# Fitting a minibinder to a Paenibacillus NUDIX protein

The target, a NUDIX domain-containing protein from Paenibacillus: MGIRTTCLCLIQRDGYYLLQETQLSSSGRIMYRPVGGTMEPGESSLQTVIREVREEIGADLIDPQLLYIIENHYEVPIHEAAEQSHETAGDNDTRAASGDNLIKANELCFIYTAEVADESLYEQSRMIGTEGEQTYTAVWKSLQEIQDVASAFLVPSNLLELLLAEQEGKPYISPLHHRIRHIEQ

The starting binder, 66 residues long: MDIDDDERYLVTIVYLFPGDRSQLEEGEMTRREVRRLIREHGPVSVLVVLFDEDNNYRVFREDLRR

Modelled complex:
């Protein structure tokens, strides 16, 4: 089973976060995620987050700092997992077939915080981001706005809890590994 | 993943300082080199992430106590 590593950047101003907004066609739910993407071979997490933000919204980061490292454990139905494996021709994509309904997966996610150099980005209510031939919408959202919509959620799933704790003034225990959360359904 | 002290990994080292400050070092290095860098940095908490060529990883927490 391969492990995906993702690097995301929290860009915020006045309690609002710049988030990629995706409406999931199958469920109608609205997924929010910080801007960022998958770590490429040979990249560090810092190199990844700088590259992804520049590629997707044309922004140069100021003083990016690592805030969290989150390890997610989740289970994926076998039917959905097949789409991700068609590009790997080797036997690295080994499925755990016991039970036959679900495949366990891991994701490591580096969460950075940074400002952007172009102050005009803070004045736009929404942006069109691009990745390859795909486009997406990035919008400013507060944590309250995400919580107010029952069909909306923030990924990775531990991130909302962490950010709410920060806003409530609770002790910052550690930005790092002990925020590794087990996500089983 | 078994860690060889002399094999090179892509490494992220995070030094944690009082007051919620951190400092990051990243690069391609061996576990032996990581230990030397950590020791030279003094009494701080450290998180280390090592990646092998297949993107398997290992996370270590080190407290450089005393």
């Amino acid at each position: 089973m391969g492990i995906r590593t993702t690097c995301l950047c929290l860009i915020q101003r006045d309690g609002y976060y710049l988030l990629q907004e995706t409406q999931l066609s199958s469920s109608g739910r609205i997924m929010y995620r910080p801007v960022g993407g998958t770590m490429e071979p040979g990249e560090s997490s810092l190199q990844t987050v700088i590259r992804e933000v520049r590629e997707e919204i044309g922004a140069d980061l100021i003083d990016p700092q690592l805030l969290y490292i989150i390890e997610n454990h989740y289970e994926v139905p076998i039917h959905e997992a097949a789409e991700q494996s068609h590009e790997t021709a080797g036997d690295n994509d080994t499925r755990a077939a016991s039970g036959d309904n679900l495949i366990k997966a891991n994701e490591l996610c580096f969460i950075y915080t940074a400002e952007v150099a172009d102050e005009s980005l803070y004045e736009q209510s929404r942006m069109i981001g691009t990745e390859g031939e795909q486009t997406y919408t990035a919008v400013w959202k507060s944590l309250q706005e995400i919580q107010d919509v029952a069909s909306a959620f923030l990924v990775p799933s531990n991130l909302l809890e962490l950010l709410l704790a920060e806003q409530e003034g609770k002790p910052y225990i550690s930005p790092l590994h002990h925020r590794i959360r087990h996500i089983e359904q | 993943m078994d860690i060889d002290d002399d094999e090179r990994y892509l490494v992220t080292i995070v030094y944690l300082f009082p007051g919620d400050r951190s400092q990051l070092e990243e690069g391609e290095m061996t576990r032996r080199e990581v230990r030397r860098l950590i020791r030279e940095h003094g009494p701080v908490s450290v998180l280390v992430v090592l990646f092998d060529e297949d993107n398997n990883y290992r996370v270590f927490r080190e407290d450089l106590r005393r």

The site on the target combines a largely hydrophobic set of strand residues, including L66, I69, L108, F110 and Y112, with a loop from M39 to S44 that leads into a helix. Target I3 and the stretch around H177 also contribute.

All structures and effects described here came from computation, and none was measured in an experiment. Every substitution was in the binder, and each mutant was compared with the parent sequence, meaning the best design up to that point.

## The first strand and the target's G42 loop

The first mutant was L10R/V11A/V59L. The starting design had no reliable placement on the target, so the old residues had no contacts to assign. Predicted binding rose, and this became the parent sequence. R10 lay against target G42 and hydrogen-bonded to the backbone of E43, L59 met target E71 and L176, and A11 made no lasting contact. The substitutions came together, so none could take the credit alone.

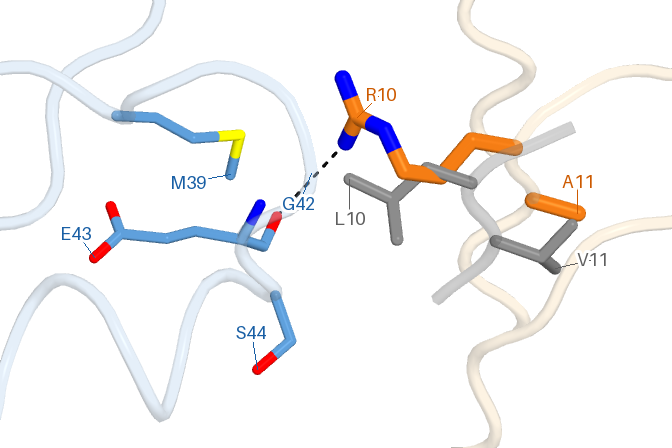
L10R and V11A near target M39, G42, E43 and S44, with old side chains in gray, new ones in orange and target residues in blue. Only one of the repeated predictions is pictured each time, with dashes for its possible hydrogen bonds; the text counts only contacts that most of the models share.

R10M then replaced the arginine that touched target G42 and E43. The computed result was a gain, and M10 was kept. It lay along target G42, E43 and S44, suggesting that a flexible, uncharged chain suited this loop even without the hydrogen bond. Binder E26 also gained contact with target S45, and binder E26 and N55 formed hydrogen bonds to the backbones of target L46 and M39, respectively. Binder L16 and L47 lost touch with target P175 and L176.

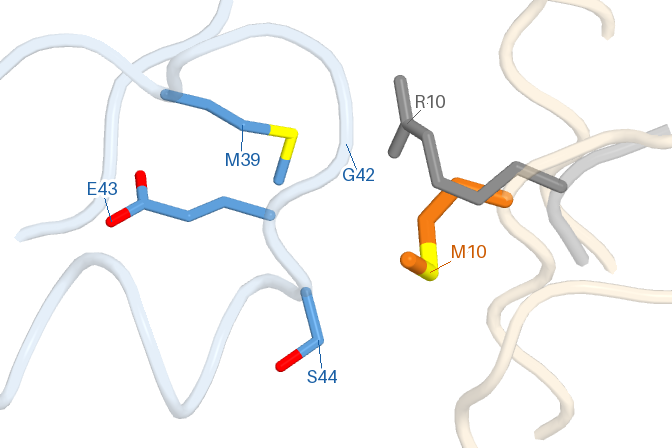
R10M beside target M39, G42, E43 and S44.

## Loops and strands around the rim

D4E lengthened a loop residue that had no regular contact with the target. It appeared highly detrimental to predicted binding and was dropped. The binder no longer had a reliable placement, which the contacts did not explain.

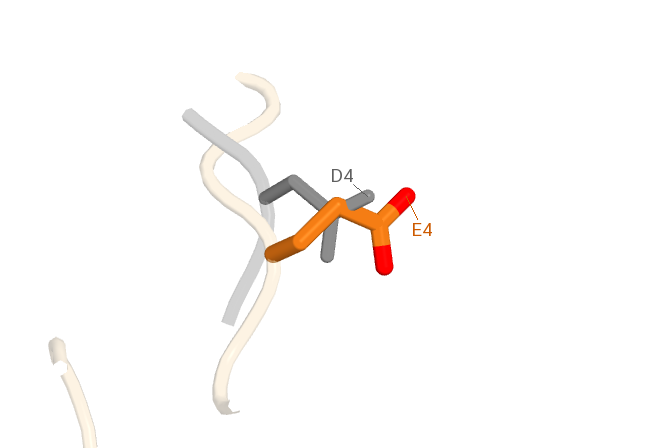
D4E, with no target residue close enough to draw.

V14T/E53N changed a first-strand valine resting on target I180 and a loop glutamate that grazed target P41. This variant was predicted to bind much worse, and the model could not place it with confidence. Putting a hydroxyl against an isoleucine may have been costly, but neither substitution was tested alone.

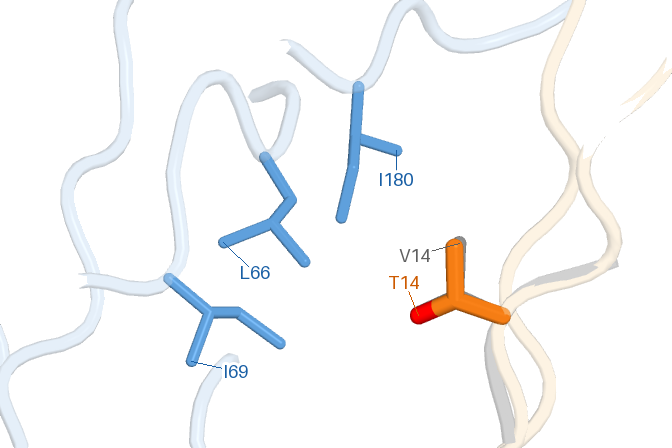
V14T laid onto the earlier design's pose, with target L66, I69 and I180.

D20G/E28F removed two acidic side chains from the second strand, where D20 had brushed target R181 and E28 had brushed G42. The modeled hold on the target tightened, and both were carried forward. Neither new residue made a steady contact, but binder L47 and L59 now reached target H177, while L47 left I69. The benefit may have come indirectly, through how the binder's sheet sat.

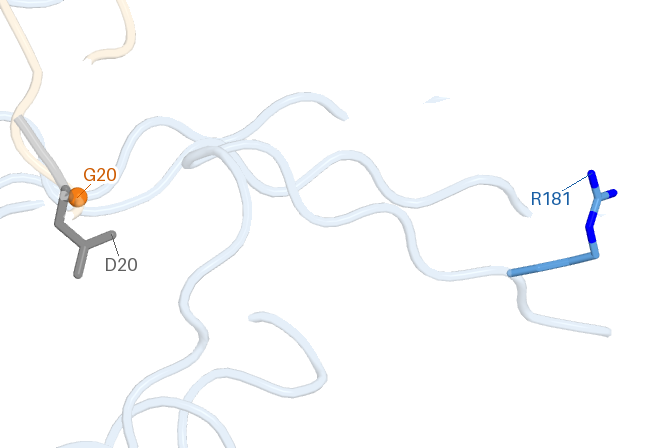
D20G near target R181.

## The binder's sheet across the target's face

L16V/Y57E altered a leucine that, in this parent sequence, again touched target P175, and a fourth-strand tyrosine that lay against target I3, E71, N106 and L108 and hydrogen-bonded to E71. When the pair was modeled, the complex was strongly destabilized and had no dependable arrangement. A glutamate would have given up the ring's broad surface and put negative charge near target E71, though L16V may also have contributed.

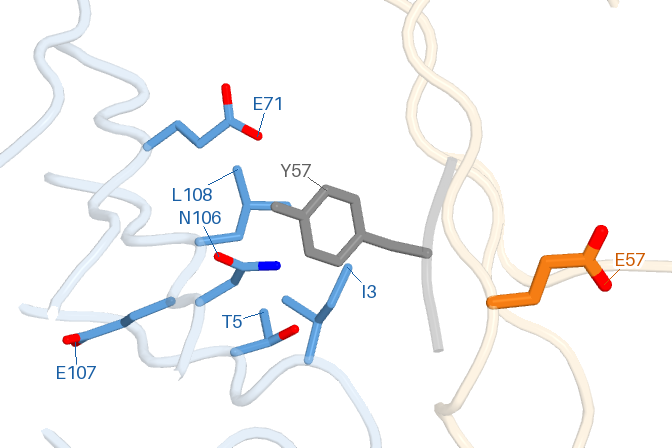
Y57E among target I3, T5, E71, N106, E107 and L108.

The next mutant was L47F/R61K, at residues that rested on target H177 and P175, respectively. Predicted binding dropped sharply. F47 touched target L176 instead, K61 made no lasting contact, and binder L59 lost H177. The bulkier ring or the shorter lysine may have upset the fit along this stretch.

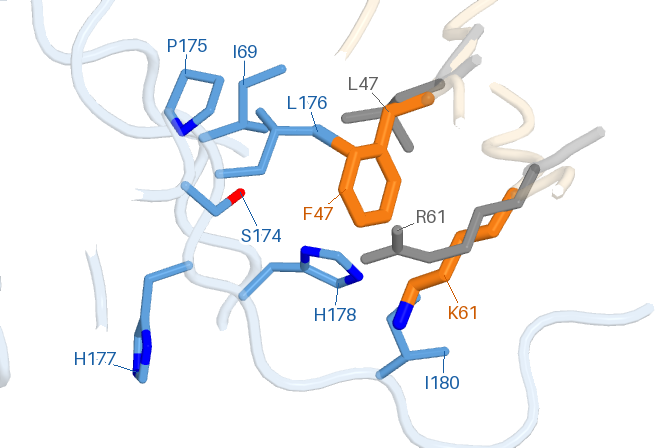
L47F and R61K beside target I69, S174 through H178, and I180.

Y57I changed only the tyrosine that spanned target I3, E71, N106 and L108. The prediction was a large loss, with no trustworthy placement for the binder. Hydrophobic character alone thus seemed insufficient at position 57: both isoleucine and glutamate lacked the tyrosine's flat ring and the hydroxyl at its tip.

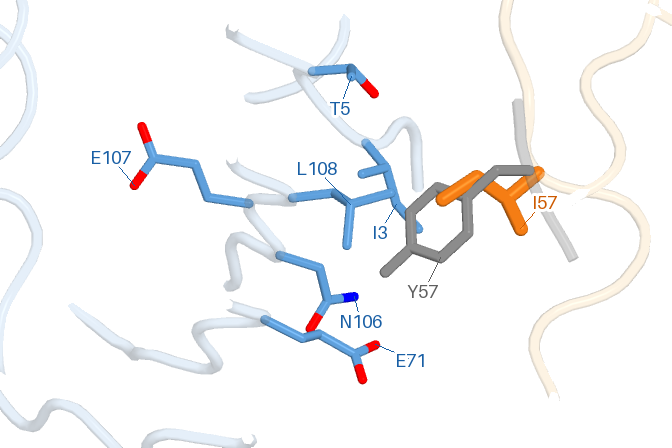
Y57I among target I3, T5, E71, N106, E107 and L108.

## The start of the target's helix

In T12R/E26F, the old threonine had sat against target F110. The old glutamate had nestled against target S44 and S45, hydrogen-bonding to both and to the backbone of S45 and L46. The pair appeared very harmful to modeled binding, and the binder's position became uncertain. A carboxylate suits the exposed backbone NH groups at the start of a helix, and phenylalanine could not replace those bonds. A long, charged arginine beside F110 may have been equally troublesome.

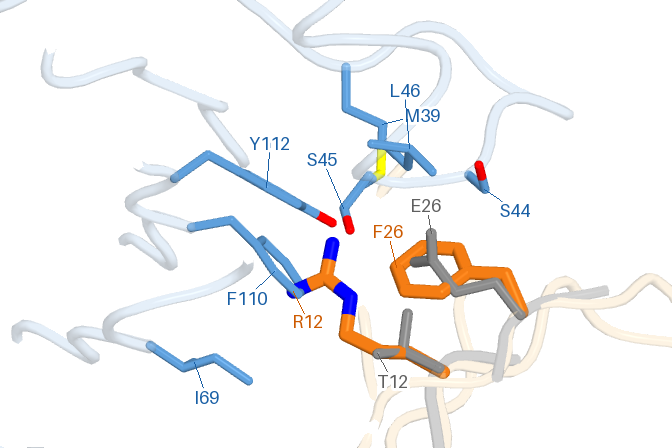
E26F and T12R laid onto the earlier design's pose, with target M39, S44, S45, L46, I69, F110 and Y112.

L24F/E26Q/L59M changed that same glutamate, along with L24, which touched target L66 and Y112, and L59, which touched H177. This variant was expected to bind far more weakly. F24 kept its neighbors and added target Q65, while M59 met E71 instead of H177. Q26 hydrogen-bonded to target S44, S45, Y112 and the backbone of L46, but lost the bond to the backbone of S45. The missing charge may have mattered, although the three effects could not be separated.

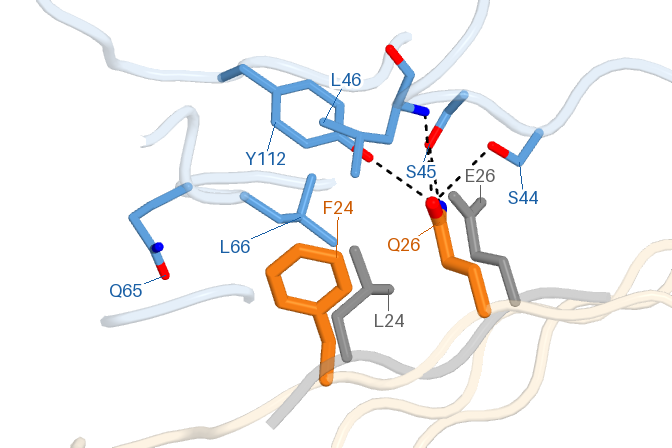
E26Q and L24F beside target S44, S45, L46, Q65, L66 and Y112.

## The binder's helix and outlying positions

R31Y replaced a helix residue that had no steady contact with the target. It left the predicted hold tighter and joined the parent sequence. Y31 made no steady contact either, so the interface offered no explanation.

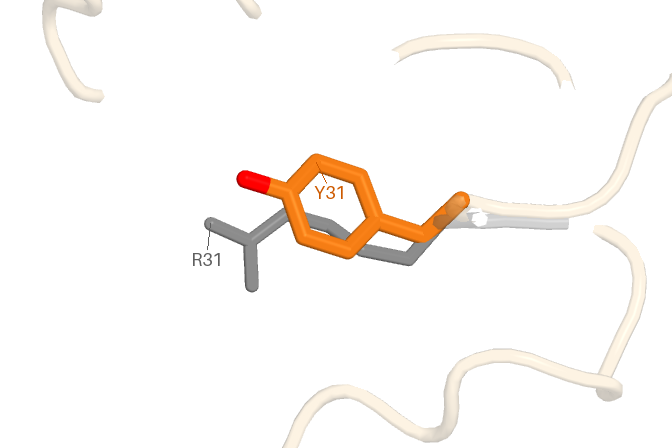
R31Y, with no target residue close enough to draw.

R58A trimmed a fourth-strand arginine that did not engage the target. The modeled complex was essentially unaffected, and the parent sequence kept R58. The alanine also stayed clear of the target, suggesting that this side chain mattered little to the interface.

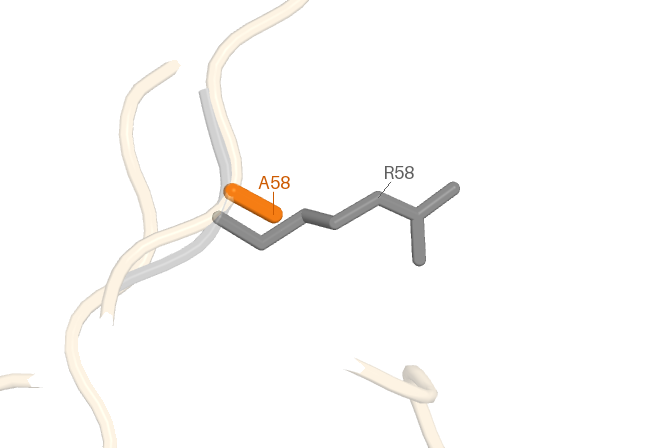
R58A, with no target residue close enough to draw.

D4E was tried again, with D4 still free of regular contacts but the parent sequence now carrying G20, F28 and Y31. Predicted binding held steady, and D4 was retained. E4 made no lasting contact. The earlier collapse may therefore have reflected a more fragile parent sequence rather than a need for aspartate.

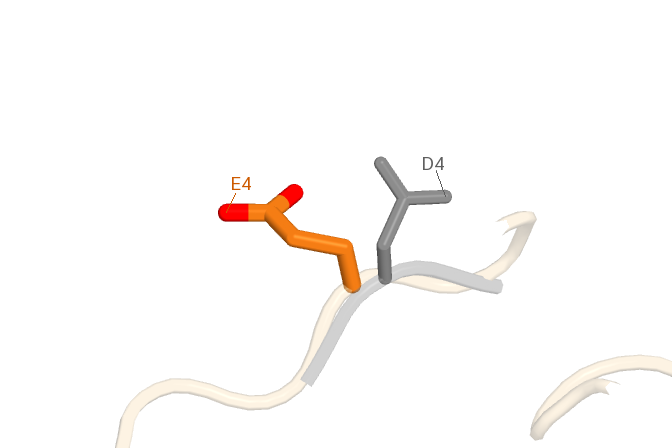
D4E in the later parent sequence, with no target residue close enough to draw.

## The third and fourth strands

L47H/E53R changed the leucine against target H177 and the glutamate at the fringe of P41. The computed outcome was a large loss. H47 only grazed target P175, R53 still just brushed P41, and binder L24 lost target Y112. Both rings tried at position 47 gave up H177, hinting that leucine fitted better, but each came with a second substitution.

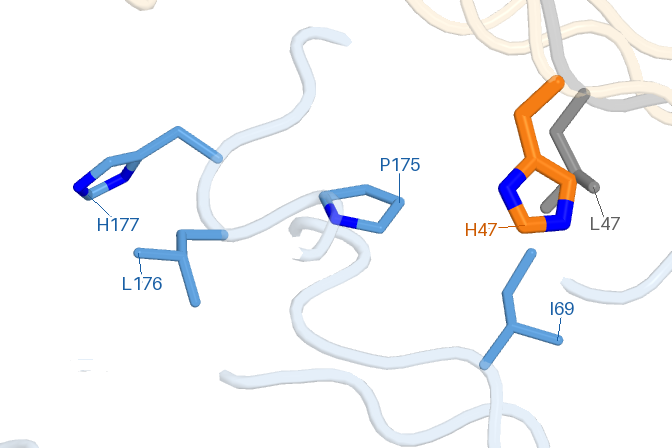
L47H near target I69, P175, L176 and H177.

N56Y enlarged a residue that only skimmed target I3. It appeared detrimental to predicted binding. Y56 did settle against target G2 and I3, so the loss came despite added contact, and its cause was unclear.

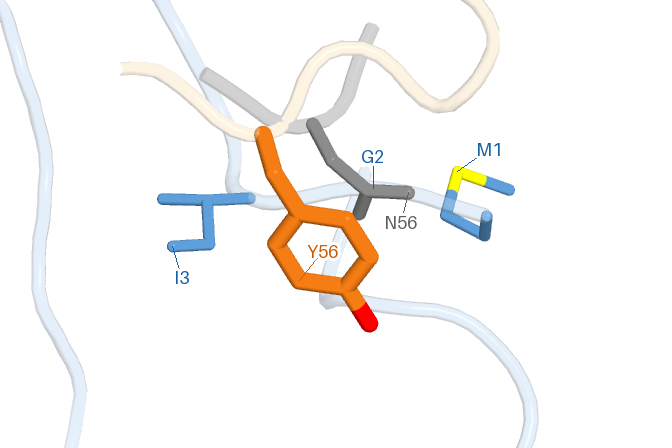
N56Y beside target M1, G2 and I3.

L59M, on its own, replaced a leucine now touching both target E71 and H177. The variant was predicted to bind worse. M59 kept E71 but traded H177 for L108. Methionine had also missed H177 in the triple mutant, so leucine's branched shape likely suited this spot better.

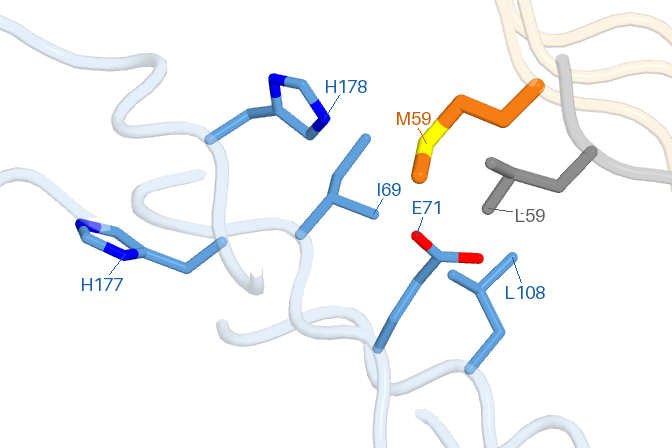
L59M among target I69, E71, L108, H177 and H178.

## What this target wants from a binder

The best design carried L10M/V11A/D20G/E28F/R31Y/V59L. It had a confidently modeled interface and was predicted to bind far better than the start.

Its sequence: MDIDDDERYMATIVYLFPGGRSQLEEGFMTYREVRRLIREHGPVSVLVVLFDEDNNYRLFREDLRR

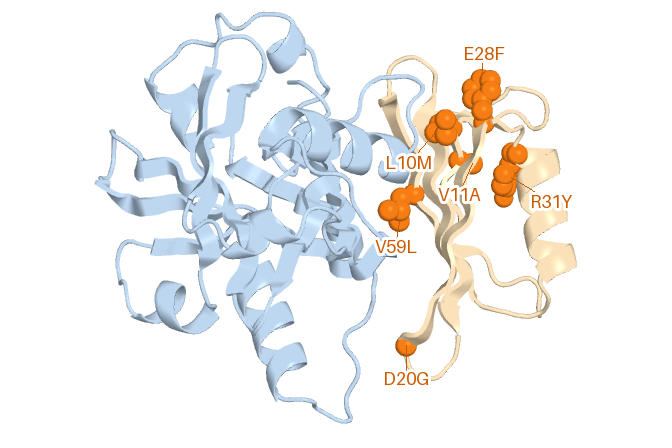
The final complex, with the target in pale blue, the binder in pale orange and side chains that differ from the start as orange spheres.

The predictions favored a mostly hydrophobic binder sheet with polar anchors at its edges. Single substitutions gave the clearest evidence: methionine over arginine at 10, along target G42 to S44; tyrosine over isoleucine at 57, ultimately against target I3 and L108; and leucine over methionine at 59, against target E71 and H177. Tyrosine was also favored at 31, for no reason visible in the contacts.

Combined substitutions gave weaker support for a glutamate at 26 to cap the target's helix, a compact threonine at 12 against target F110, and leucines at 24 and 47, facing target L66 and Y112, and H177, respectively. Two binder residues were never varied but also carried the modeled interface. F51 sat among target T5, M39, L108 and F110, while N55 lay against P41 and hydrogen-bonded to the backbone of M39.

The predictions argued against removing the ring at 57, placing a bulky tyrosine at 56 or giving up contact with target H177. More tentatively, they disfavored rings at 47 and neutral residues at 26.